Binder design against a Pseudomonas phosphatase

Target, a phosphatase from Pseudomonas (possibly a single domain of it): MPTPPSNFTAVLLGLSGCLVDFGARSKTATPAPVHPFNHGAAATRLEPAWAETQPISNEQAQPTPGALELLFALQRKNITCAWIDDLAPQTASALTQELPDWLDGCLAKRAWPAPDACWQALIDLQAEQHSGCILIGSDPQMLQAALNAGFWTVGLAACGAACGKSLAEWQRLDTQTREKLRADATLQLYRLGVHSVIDDLTDAQSCLAELYKRYSKGERP

Starting minibinder: MADDDEERERREREERFRRLRYLLKDHQKAKDSPGYEERYKSVLKFLKDELTDDEFEELMRRAR

The two are predicted to dock like this:
């Protein structure tokens, strides 16, 4: 067969609720992304009157389980990767403090589920085949954007806003409650049509290996 | 000097144009894939947003 790929073209990773910020809690604290849509200046809209944006806690900036192991494995294999999210720049800056300095990122200029940010990231990374790109994340709208872009997609069932728990809160849940939350998130993610679902990034390397087998045999997303 | 800034900007624009052209060509190769027609419309919209009208016309001309 023509063109067995030697590797994935690129791996995109959500920031909030994926690499960091277990439970995706910073997205509820981020002002609406007014700037990319219509107002060049937000002069006619008040920022929330309480104006006290909650700072990103040190806990929110901590890498999620498996995140650093995945990033270093991708680096070791020379697999192109970057984070992607639709956060405010200041929030993204705060959330990336504990991630490796070499990790590039892409902030979406157009709202999910438009595929534009996925393609912008591919262009910025000089990745040439969209069908060899993977997005791993927890945000259903971001995952839909990746599907719309023609990427492989992996959903995270434990880390996202659907569960909404910090890692410490998640770890304190009893088994039955945790399994119900995870099962509900898993169902939602598969209904989107994602290609695989895992709990968090501890299983990401094995998940990528399985997807690579499908890709190398000619399957496309 | 302003010449250095202008030359840098020209090179960056040419490189971006090349990358966007590759994006279009890659999607054209996938014409038999499910959802191609809708995705291709989205790619064209993306390219029109990223390029001037003249650049878009030139890109489409080269894609023939």
């Amino acid at each position: 067969m023509p063109t067995p790929p030697s590797n994935f073209t690129a791996v995109l990773l959500g920031l909030s609720g994926c690499l960091v910020d277990f439970g995706a809690r910073s997205k509820t604290a981020t002002p609406a992304p007014v700037h990319p849509f219509n107002h060049g200046a937000a002069a006619t809209r008040l920022e929330p009157a309480w104006a006290e944006t909650q700072p990103i806690s040190n806990e929110q900036a901590q890498p999620t389980p498996g995140a650093l192991e995945l990033l270093f494995a991708l680096q070791r294999k020379n697999i192109t990767c970057a984070w992607i999210d639709d956060l405010a720049p200041q929030t993204a800056s705060a959330l990336t403090q504990e991630l490796p300095d070499w990790l590039d990122g892409c902030l979406a200029k157009r709202a999910w589920p438009a595929p534009d940010a996925c393609w912008q990231a591919l262009i910025d990374l000089q990745a040439e085949q969209h069908s060899g790109c993977i997005l791993i994340g927890s945000d259903p709208q971001m995952l839909q954007a990746a599907l719309n872009a023609g990427f492989w997609t992996v959903g995270l069932a434990a880390c996202g806003a659907a569960c909404g728990k910090s890692l410490a809160e998640w770890q304190r849940l009893d088994t039955q409650t945790r399994e119900k939350l995870r099962a509900d998130a898993t169902l939602q993610l598969y209904r989107l049509g994602v290609h695989s679902v895992i709990d968090d990034l501890t299983d990401a390397q094995s998940c990528l290996a399985e997807l690579y087998k499908r890709y190398s045999k000619g399957e496309r997303p | 000097m302003a010449d250095d800034d202008e030359e840098r900007e020209r090179r960056e624009r040419e490189e971006r144009f090349r990358r966007l052209r590759y994006l279009l060509k890659d999607h054209q190769k996938a014409k038999d894939s499910p959802g191609y027609e809708e995705r291709y419309k989205s790619v064209l919209k993306f390219l029109k947003d990223e390029l001037t009208d003249d650049e878009f016309e030139e890109l489409m001309r080269r894609a023939r």

All structures here, and all verdicts on whether a change helps, harms or preserves binding, are computed rather than measured.

1. Problem: The starting binder, the first baseline, receives E15K and S42W. E15 has no steady contact with the target, while S42, in helix 2, rests against target W119. How does the mutant compare? Solution: It is far more likely to bind, by the model, and becomes the baseline. K15 finds no steady partner either, but W42 reaches target A114 and P115 as well as W119. The large ring probably covers nonpolar surface that serine leaves exposed, although the two changes are not tested separately.

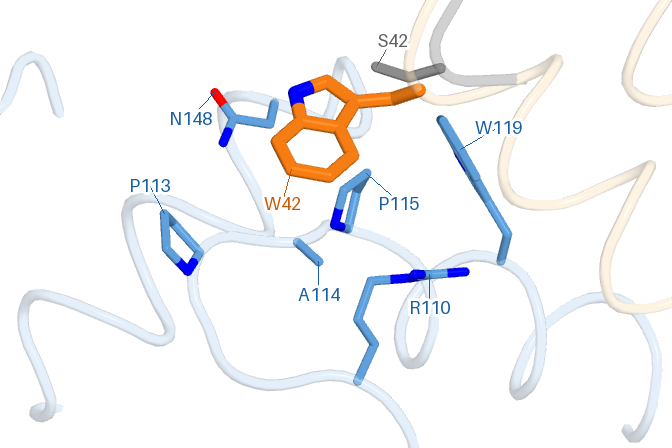
S42W near target A114, P115 and W119, with the old side chain gray, the new one orange and target residues blue. Throughout, dashed lines are the polar contacts of just the one model drawn; some don't hold up in repeat predictions, and the text doesn't count them.

2. Problem: Binder L20, in helix 1, lies against target I123. What does L20H do? Solution: This single change is predicted to weaken binding greatly, and the baseline stands. H20 still meets I123, but binder L23 loses contact with target H130. A polar imidazole is probably a poor partner for an isoleucine side chain.

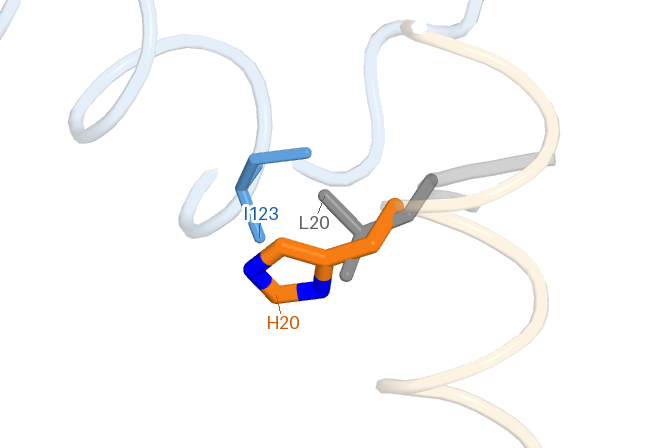
L20H beside target I123.

3. Problem: Helix 2 receives R39M, W42F and D49N. Binder R39 touches target W119 and G150 and hydrogen-bonds to the N148 backbone. W42 covers target A114, P115 and W119, and D49 forms a salt bridge with target R110 while lying near the like-charged D116. What follows? Solution: By the model, binding becomes much less likely, so none is kept. No reliable bound arrangement emerges. Losing a hydrogen-bond donor, some ring surface and a salt bridge could each contribute.

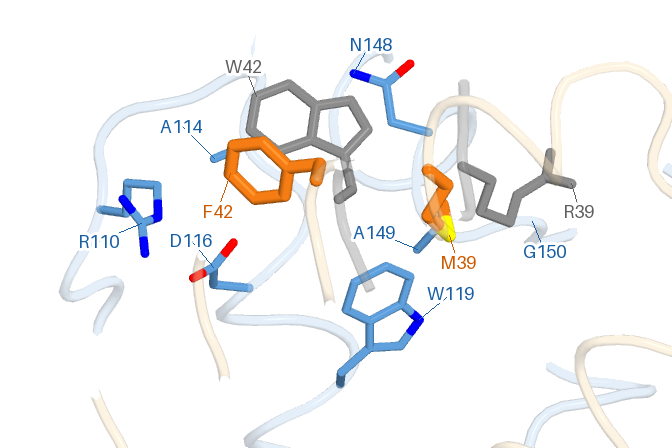
W42F and R39M near target A114, W119, N148 and G150, with the mutant overlaid on the baseline pose.

4. Problem: Binder L23 sits against target W119 and H130, and binder E50 only grazes target K109 and Q120. How does a mutant with L23M and E50A fare? Solution: A large weakening of binding is predicted, and both changes are dropped. The model cannot place this binder with confidence. Flexible methionine may fit between the two rings less well than leucine, but a cost from E50A cannot be excluded.

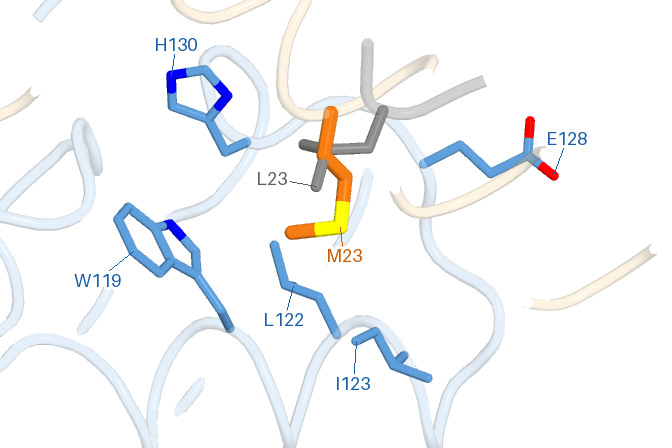
L23M near target W119, L122, I123 and H130.

5. Problem: Binder R39 contacts target W119, G150 and the backbone of N148. What is the effect of R39D alone? Solution: The mutant is far less likely to bind, by the model, and is set aside. Its position on the target is uncertain. Arginine can reach backbone carbonyl oxygens and donate hydrogen bonds to them, whereas a short, negative aspartate would probably be unwelcome there.

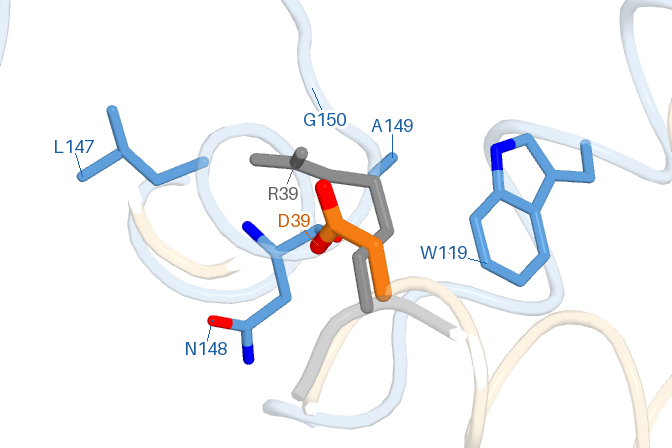
R39D near target W119, L147, N148 and G150, with the mutant overlaid on the baseline pose.

6. Problem: This mutant combines R19L, D26A and R39K. Binder R19 leans on target I123 and Q126, D26 touches target H130 and hydrogen-bonds to its backbone, and R39 bonds to the target N148 backbone. What is the net effect? Solution: Predicted binding is about the same, and the baseline is retained. The binder shifts, and L19 settles against target L122, I123, Q129 and H130, while binder K15 gains a salt bridge with target E128. However, A26 hardly reaches H130, K39 has no steady contact, and binder W42 leaves target A114 and W119. Gains on helix 1 may offset these losses.

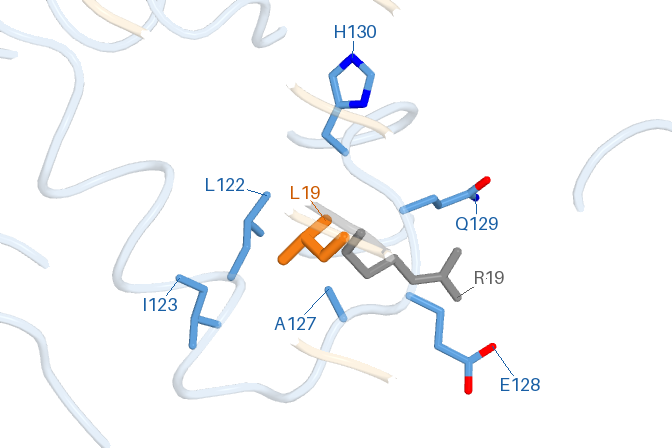
R19L among target L122, I123, Q129 and H130, with the old binder overlaid on the new pose.

7. Problem: R19L now comes with R39Q, W42Y and V43A. Binder R19 touches target I123 and Q126, and R39, W42 and V43 all contact target W119. Does predicted binding move? Solution: These changes are predicted to weaken binding sharply and are not kept. In a shifted pose, L19 makes the same contacts as in mutant 6. A43 stays on W119, but Q39 and Y42 move to target F37. The likely cost is a looser hold by helix 2 around W119.

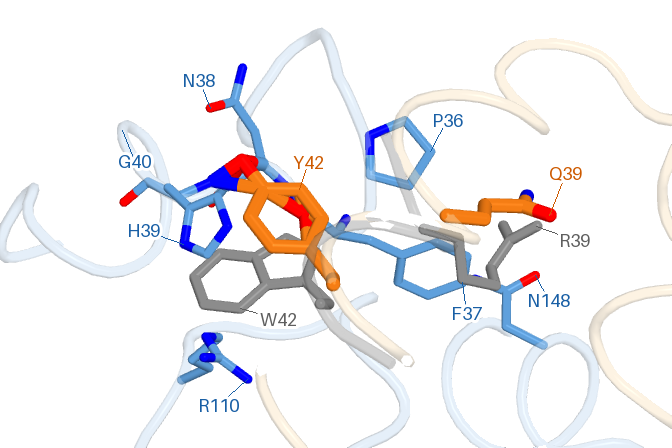
W42Y and R39Q near target F37, R110 and N148, with the old binder overlaid on the new pose.

8. Problem: Binder K45, in helix 2, lies against target R110, which is also positive. What happens with K45R? Solution: The mutant is more likely to bind, by the model, and takes over as the baseline. Binder R45 remains beside R110 but adds a salt bridge with target D116, and binder D49 gains one with the target's own R45. Arginine's longer reach and broad guanidinium group probably let it engage an acid that lysine misses.

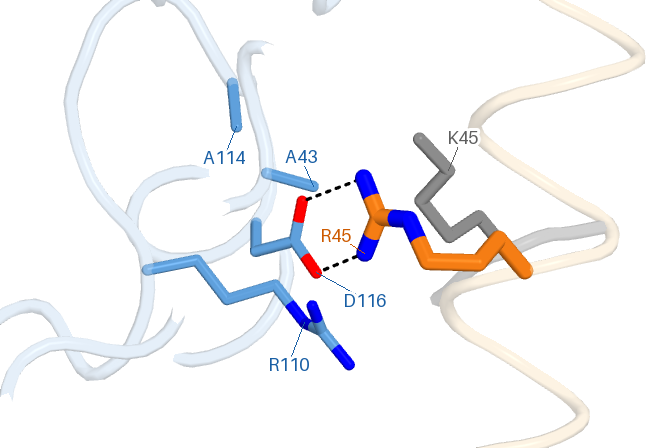
K45R near target R110, A114 and D116.

9. Problem: Helix 1 receives E12K, R18K and D26S. Binder E12 and R18 have no steady target contacts, while D26 touches target Q129 and H130 and hydrogen-bonds to the H130 backbone. What is the result? Solution: Binding is predicted to weaken, so the baseline stays. K12 and K18 remain unengaged. S26 hydrogen-bonds to H130 but gives up the backbone bond and the Q129 contact, and binder L23 slips off H130. A poorer grip on this target loop is a plausible cause.

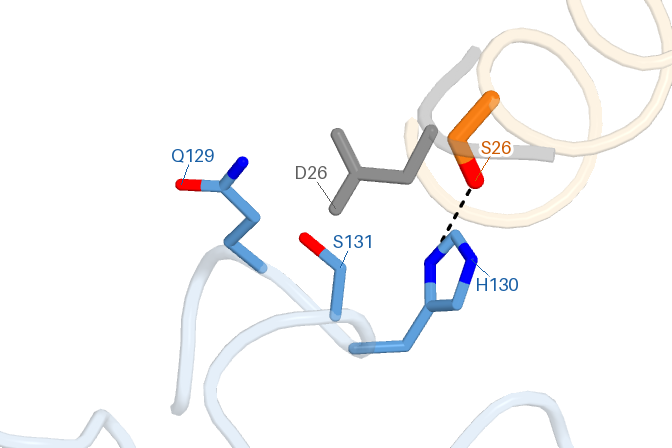
D26S beside target Q129, H130 and S131.

10. Problem: The changes are E6R, R19L and Y22S, all in helix 1. Binder E6 has no steady target contact, R19 rests on target I123 and Q126, and Y22 brushes target E128. How does this mutant compare? Solution: The combination is predicted to strengthen binding, and all three changes enter the baseline. R6 stays unengaged, but L19 nestles among target L122, I123 and the loop from A127 to H130. S22 touches Q129 and hydrogen-bonds to the H130 backbone, a bond that binder D26 gives up. Binder E12 also gains a hydrogen bond to target Q126. Leucine probably fills a nonpolar hollow while the small serine lets the loop approach, though neither is tested alone.

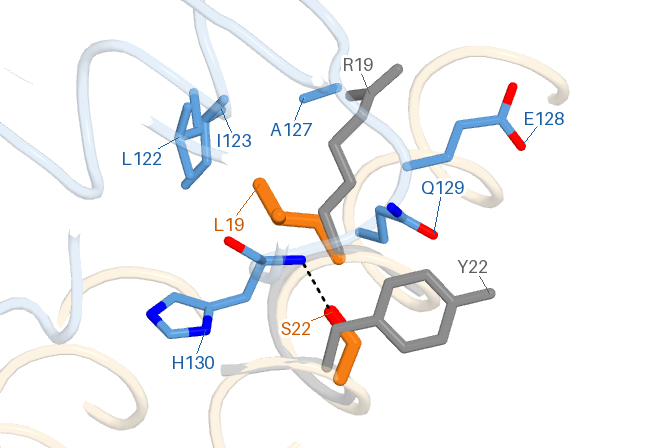
R19L and Y22S against target L122, I123 and A127 to H130, with the old binder overlaid on the new pose.

11. Problem: Binder E12 hydrogen-bonds to target Q126, L19 occupies the hollow by target L122 and I123, and V43 touches target W119. What do E12D, L19I and V43I do together? Solution: By the model, the likelihood of binding is essentially unchanged, and the baseline remains. D12 keeps the hydrogen bond and I43 stays on W119. I19 holds L122, I123 and A127, trading target E128 to H130 for Q126. These conservative changes seem to preserve the main chemistry.

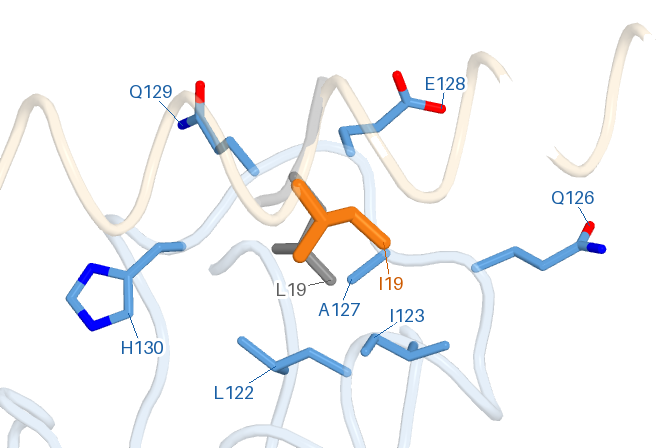
L19I near target L122, I123, Q126 and A127.

12. Problem: L19I is paired with E38L. Binder L19 contacts target L122, I123 and A127 to H130, and binder E38 just skims target F37 and N38. What is predicted? Solution: Binding weakens greatly in the prediction, and the pair is discarded. I19 retains only A127, L38 scarcely meets target H39, and binder S22 loses its hold on target Q129 and H130. Because I19 is tolerated in mutant 11, its fit may depend on the accompanying changes. The contacts do not show what part E38L plays.

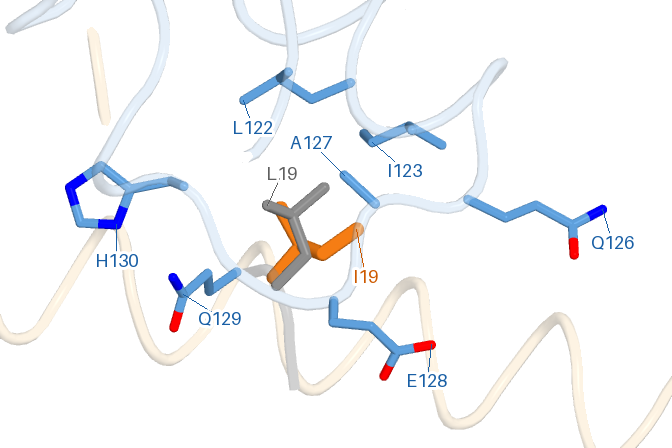
L19I beside target L122, I123 and A127 to H130.

13. Problem: This mutant carries L19N, L23F, K29E and V43W. Binder L19 sits in its hollow, L23 touches target W119 and H130, K29 grazes target R220, and V43 meets W119. How does it fare? Solution: It is much less likely to bind, by the model, and nothing carries forward. N19 makes only glancing contact with target Q126 and A127, and F23 moves to target L122, I123, A127 and Q129. E29 has no steady partner, while W43 stays on W119. Polar asparagine probably suits the hollow poorly, and the added bulk may disturb the fit further.

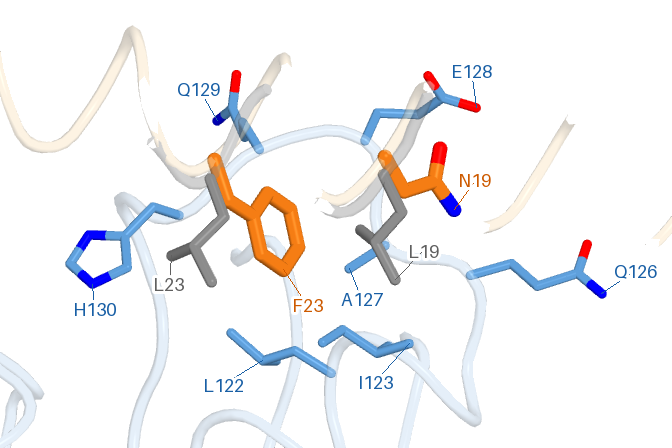
L19N and L23F near target L122, I123, A127 and Q129, with the old binder overlaid on the new pose.

14. Problem: Binder E12 hydrogen-bonds to target Q126, while L20 and K29 lightly touch target I123 and R220, respectively. What comes of E12R, L20F and K29I? Solution: Predicted binding holds roughly level, so the baseline is unchanged. R12 loses the hydrogen bond, while F20 and I29 press more fully on I123 and R220. The E12 bond may be dispensable, or the added contact may compensate. Unlike histidine in mutant 2, phenylalanine keeps position 20 nonpolar.

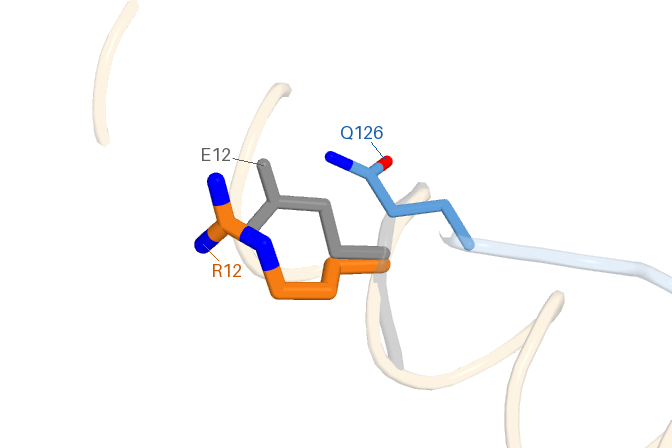
E12R beside target Q126.

15. Problem: Binder L19 lies against target L122, I123 and the adjoining loop, and binder F46 spans target D116, W119, Q120 and I123. What is the effect of L19R with F46E? Solution: The model makes binding far less likely, and both changes are rejected. No dependable pose is found. Earlier baselines dock with R19, so F46E is the stronger suspect: it removes a ring from a largely nonpolar patch and puts a negative charge near D116.

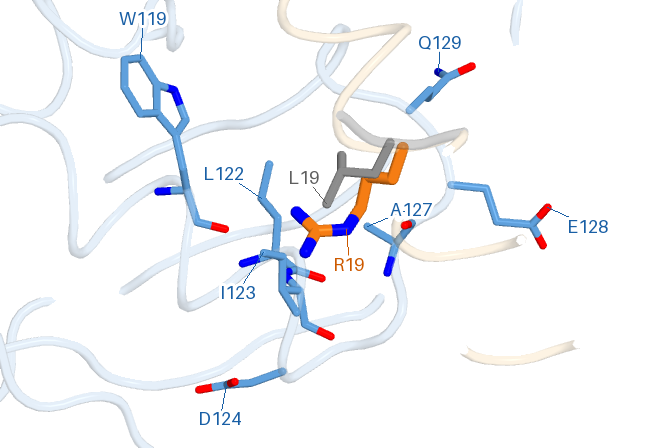
L19R near target L122, I123 and A127, with the mutant overlaid on the baseline pose.

16. Problem: The changes are R18K, V43I, D49E and A63V. Binder R18 now forms a salt bridge with target E128, V43 touches target W119, and D49 lies near the like-charged target D116. A63, in helix 3, has no steady target contact. How does the mutant compare? Solution: The set is predicted to strengthen binding and becomes the baseline. E49, though still near D116, forms salt bridges with target R45 and R110. K18 keeps its bridge and lies against E128, I43 stays on W119, and V63 remains unengaged. Binder R39 gains hydrogen bonds to the backbone of target L147 and N148. Glutamate's extra reach is a likely contributor, but no change is isolated.

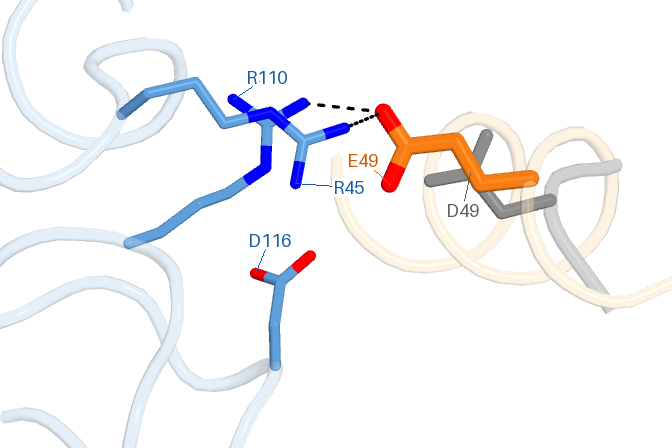
D49E near target R45, R110 and D116.

17. Problem: Binder L23 touches target W119 and H130, D26 hydrogen-bonds to target H130 and the S131 backbone, and F46 covers target D116, W119, Q120 and I123. What do L23V, D26E and F46Y do? Solution: This mutant is less likely to bind, by the model, and the baseline holds. V23 keeps both neighbors and Y46 adds a hydrogen bond to Q120, but E26 touches the loop without bonding to it. Binder R39 also loses its backbone bonds, and W42 leaves W119. These losses probably outweigh the new bond.

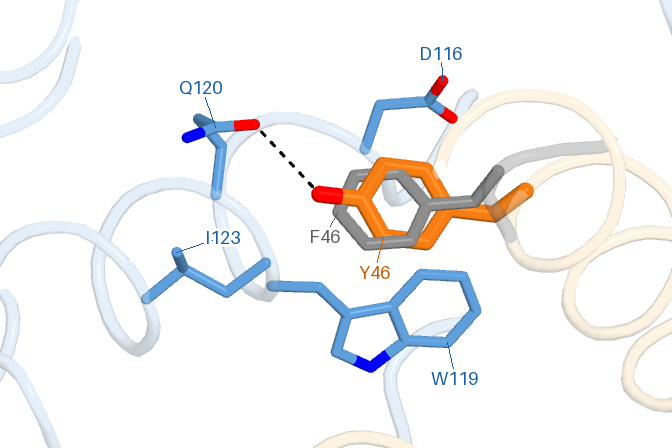
F46Y near target D116, W119, Q120 and I123.

18. Problem: The binder receives L23E, K41S and R45L. L23 rests on target W119 and H130, K41 has no steady target contact, and binder R45 lies against target R110 while bridging to D116. What is the outcome? Solution: The changes are predicted to weaken binding severely and are not adopted. E23 hydrogen-bonds to W119 and H130, S41 meets target F37, and L45 touches target L46 and R110. The D116 salt bridge disappears, as does the one between binder K18 and target E128. Those losses, and the cost of placing a charge between two rings, probably exceed the gains.

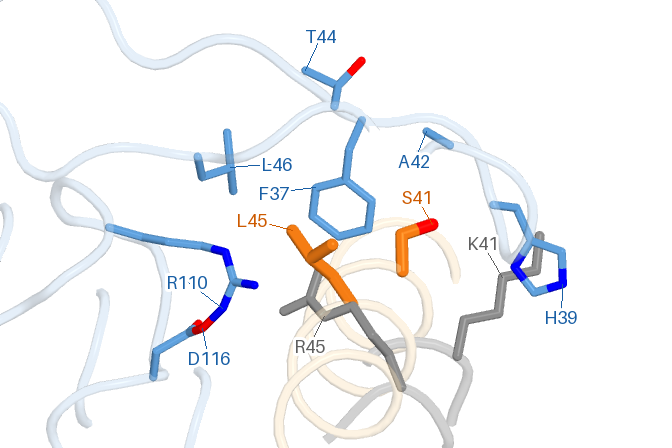
R45L and K41S near target F37, L46, R110 and D116.

The best design overall is mutant 16, which carries E6R, E15K, R18K, R19L, Y22S, S42W, V43I, K45R, D49E and A63V. By the model, it is far more likely to bind than the starting design, and its interface is predicted with confidence.

Final sequence: MADDDRERERREREKRFKLLRSLLKDHQKAKDSPGYEERYKWILRFLKEELTDDEFEELMRRVR

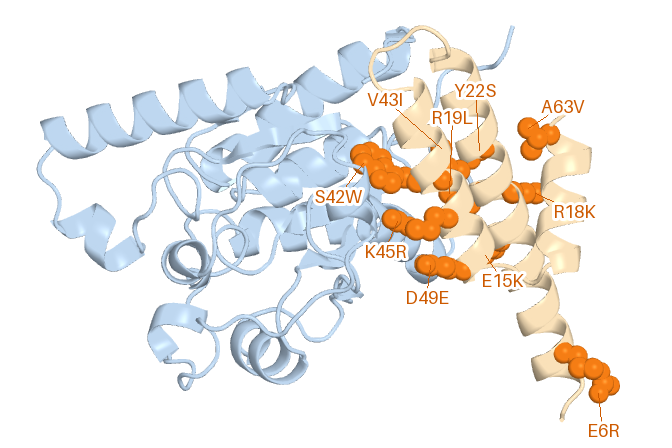
The final complex, with the target pale blue, the binder pale orange and side chains that differ from the start as orange spheres.

The predictions favor a binder that surrounds target W119 and I123 with nonpolar side chains: leucine at binder position 23, tryptophan at 42, valine or isoleucine at 43, and phenylalanine at 46. They also favor leucine at 19, in the hollow by target L122, and leucine or phenylalanine at 20.

Around this core, they favor polar groups of the right length. Binder S22 and D26 hydrogen-bond to the target loop at H130 and S131, K18 pairs with target E128, and R39 donates to the backbone of target L147 and N148. Binder R45 bridges to target D116, and E49 to target R45 and R110.

The clearest things to avoid, each predicted from a single change, are histidine at binder position 20 and aspartate at 39. Mutants with several changes also argue, less directly, against asparagine at 19, an acid at 23 or 46, a smaller ring at 42, and replacing L23 or D26 even with similar residues.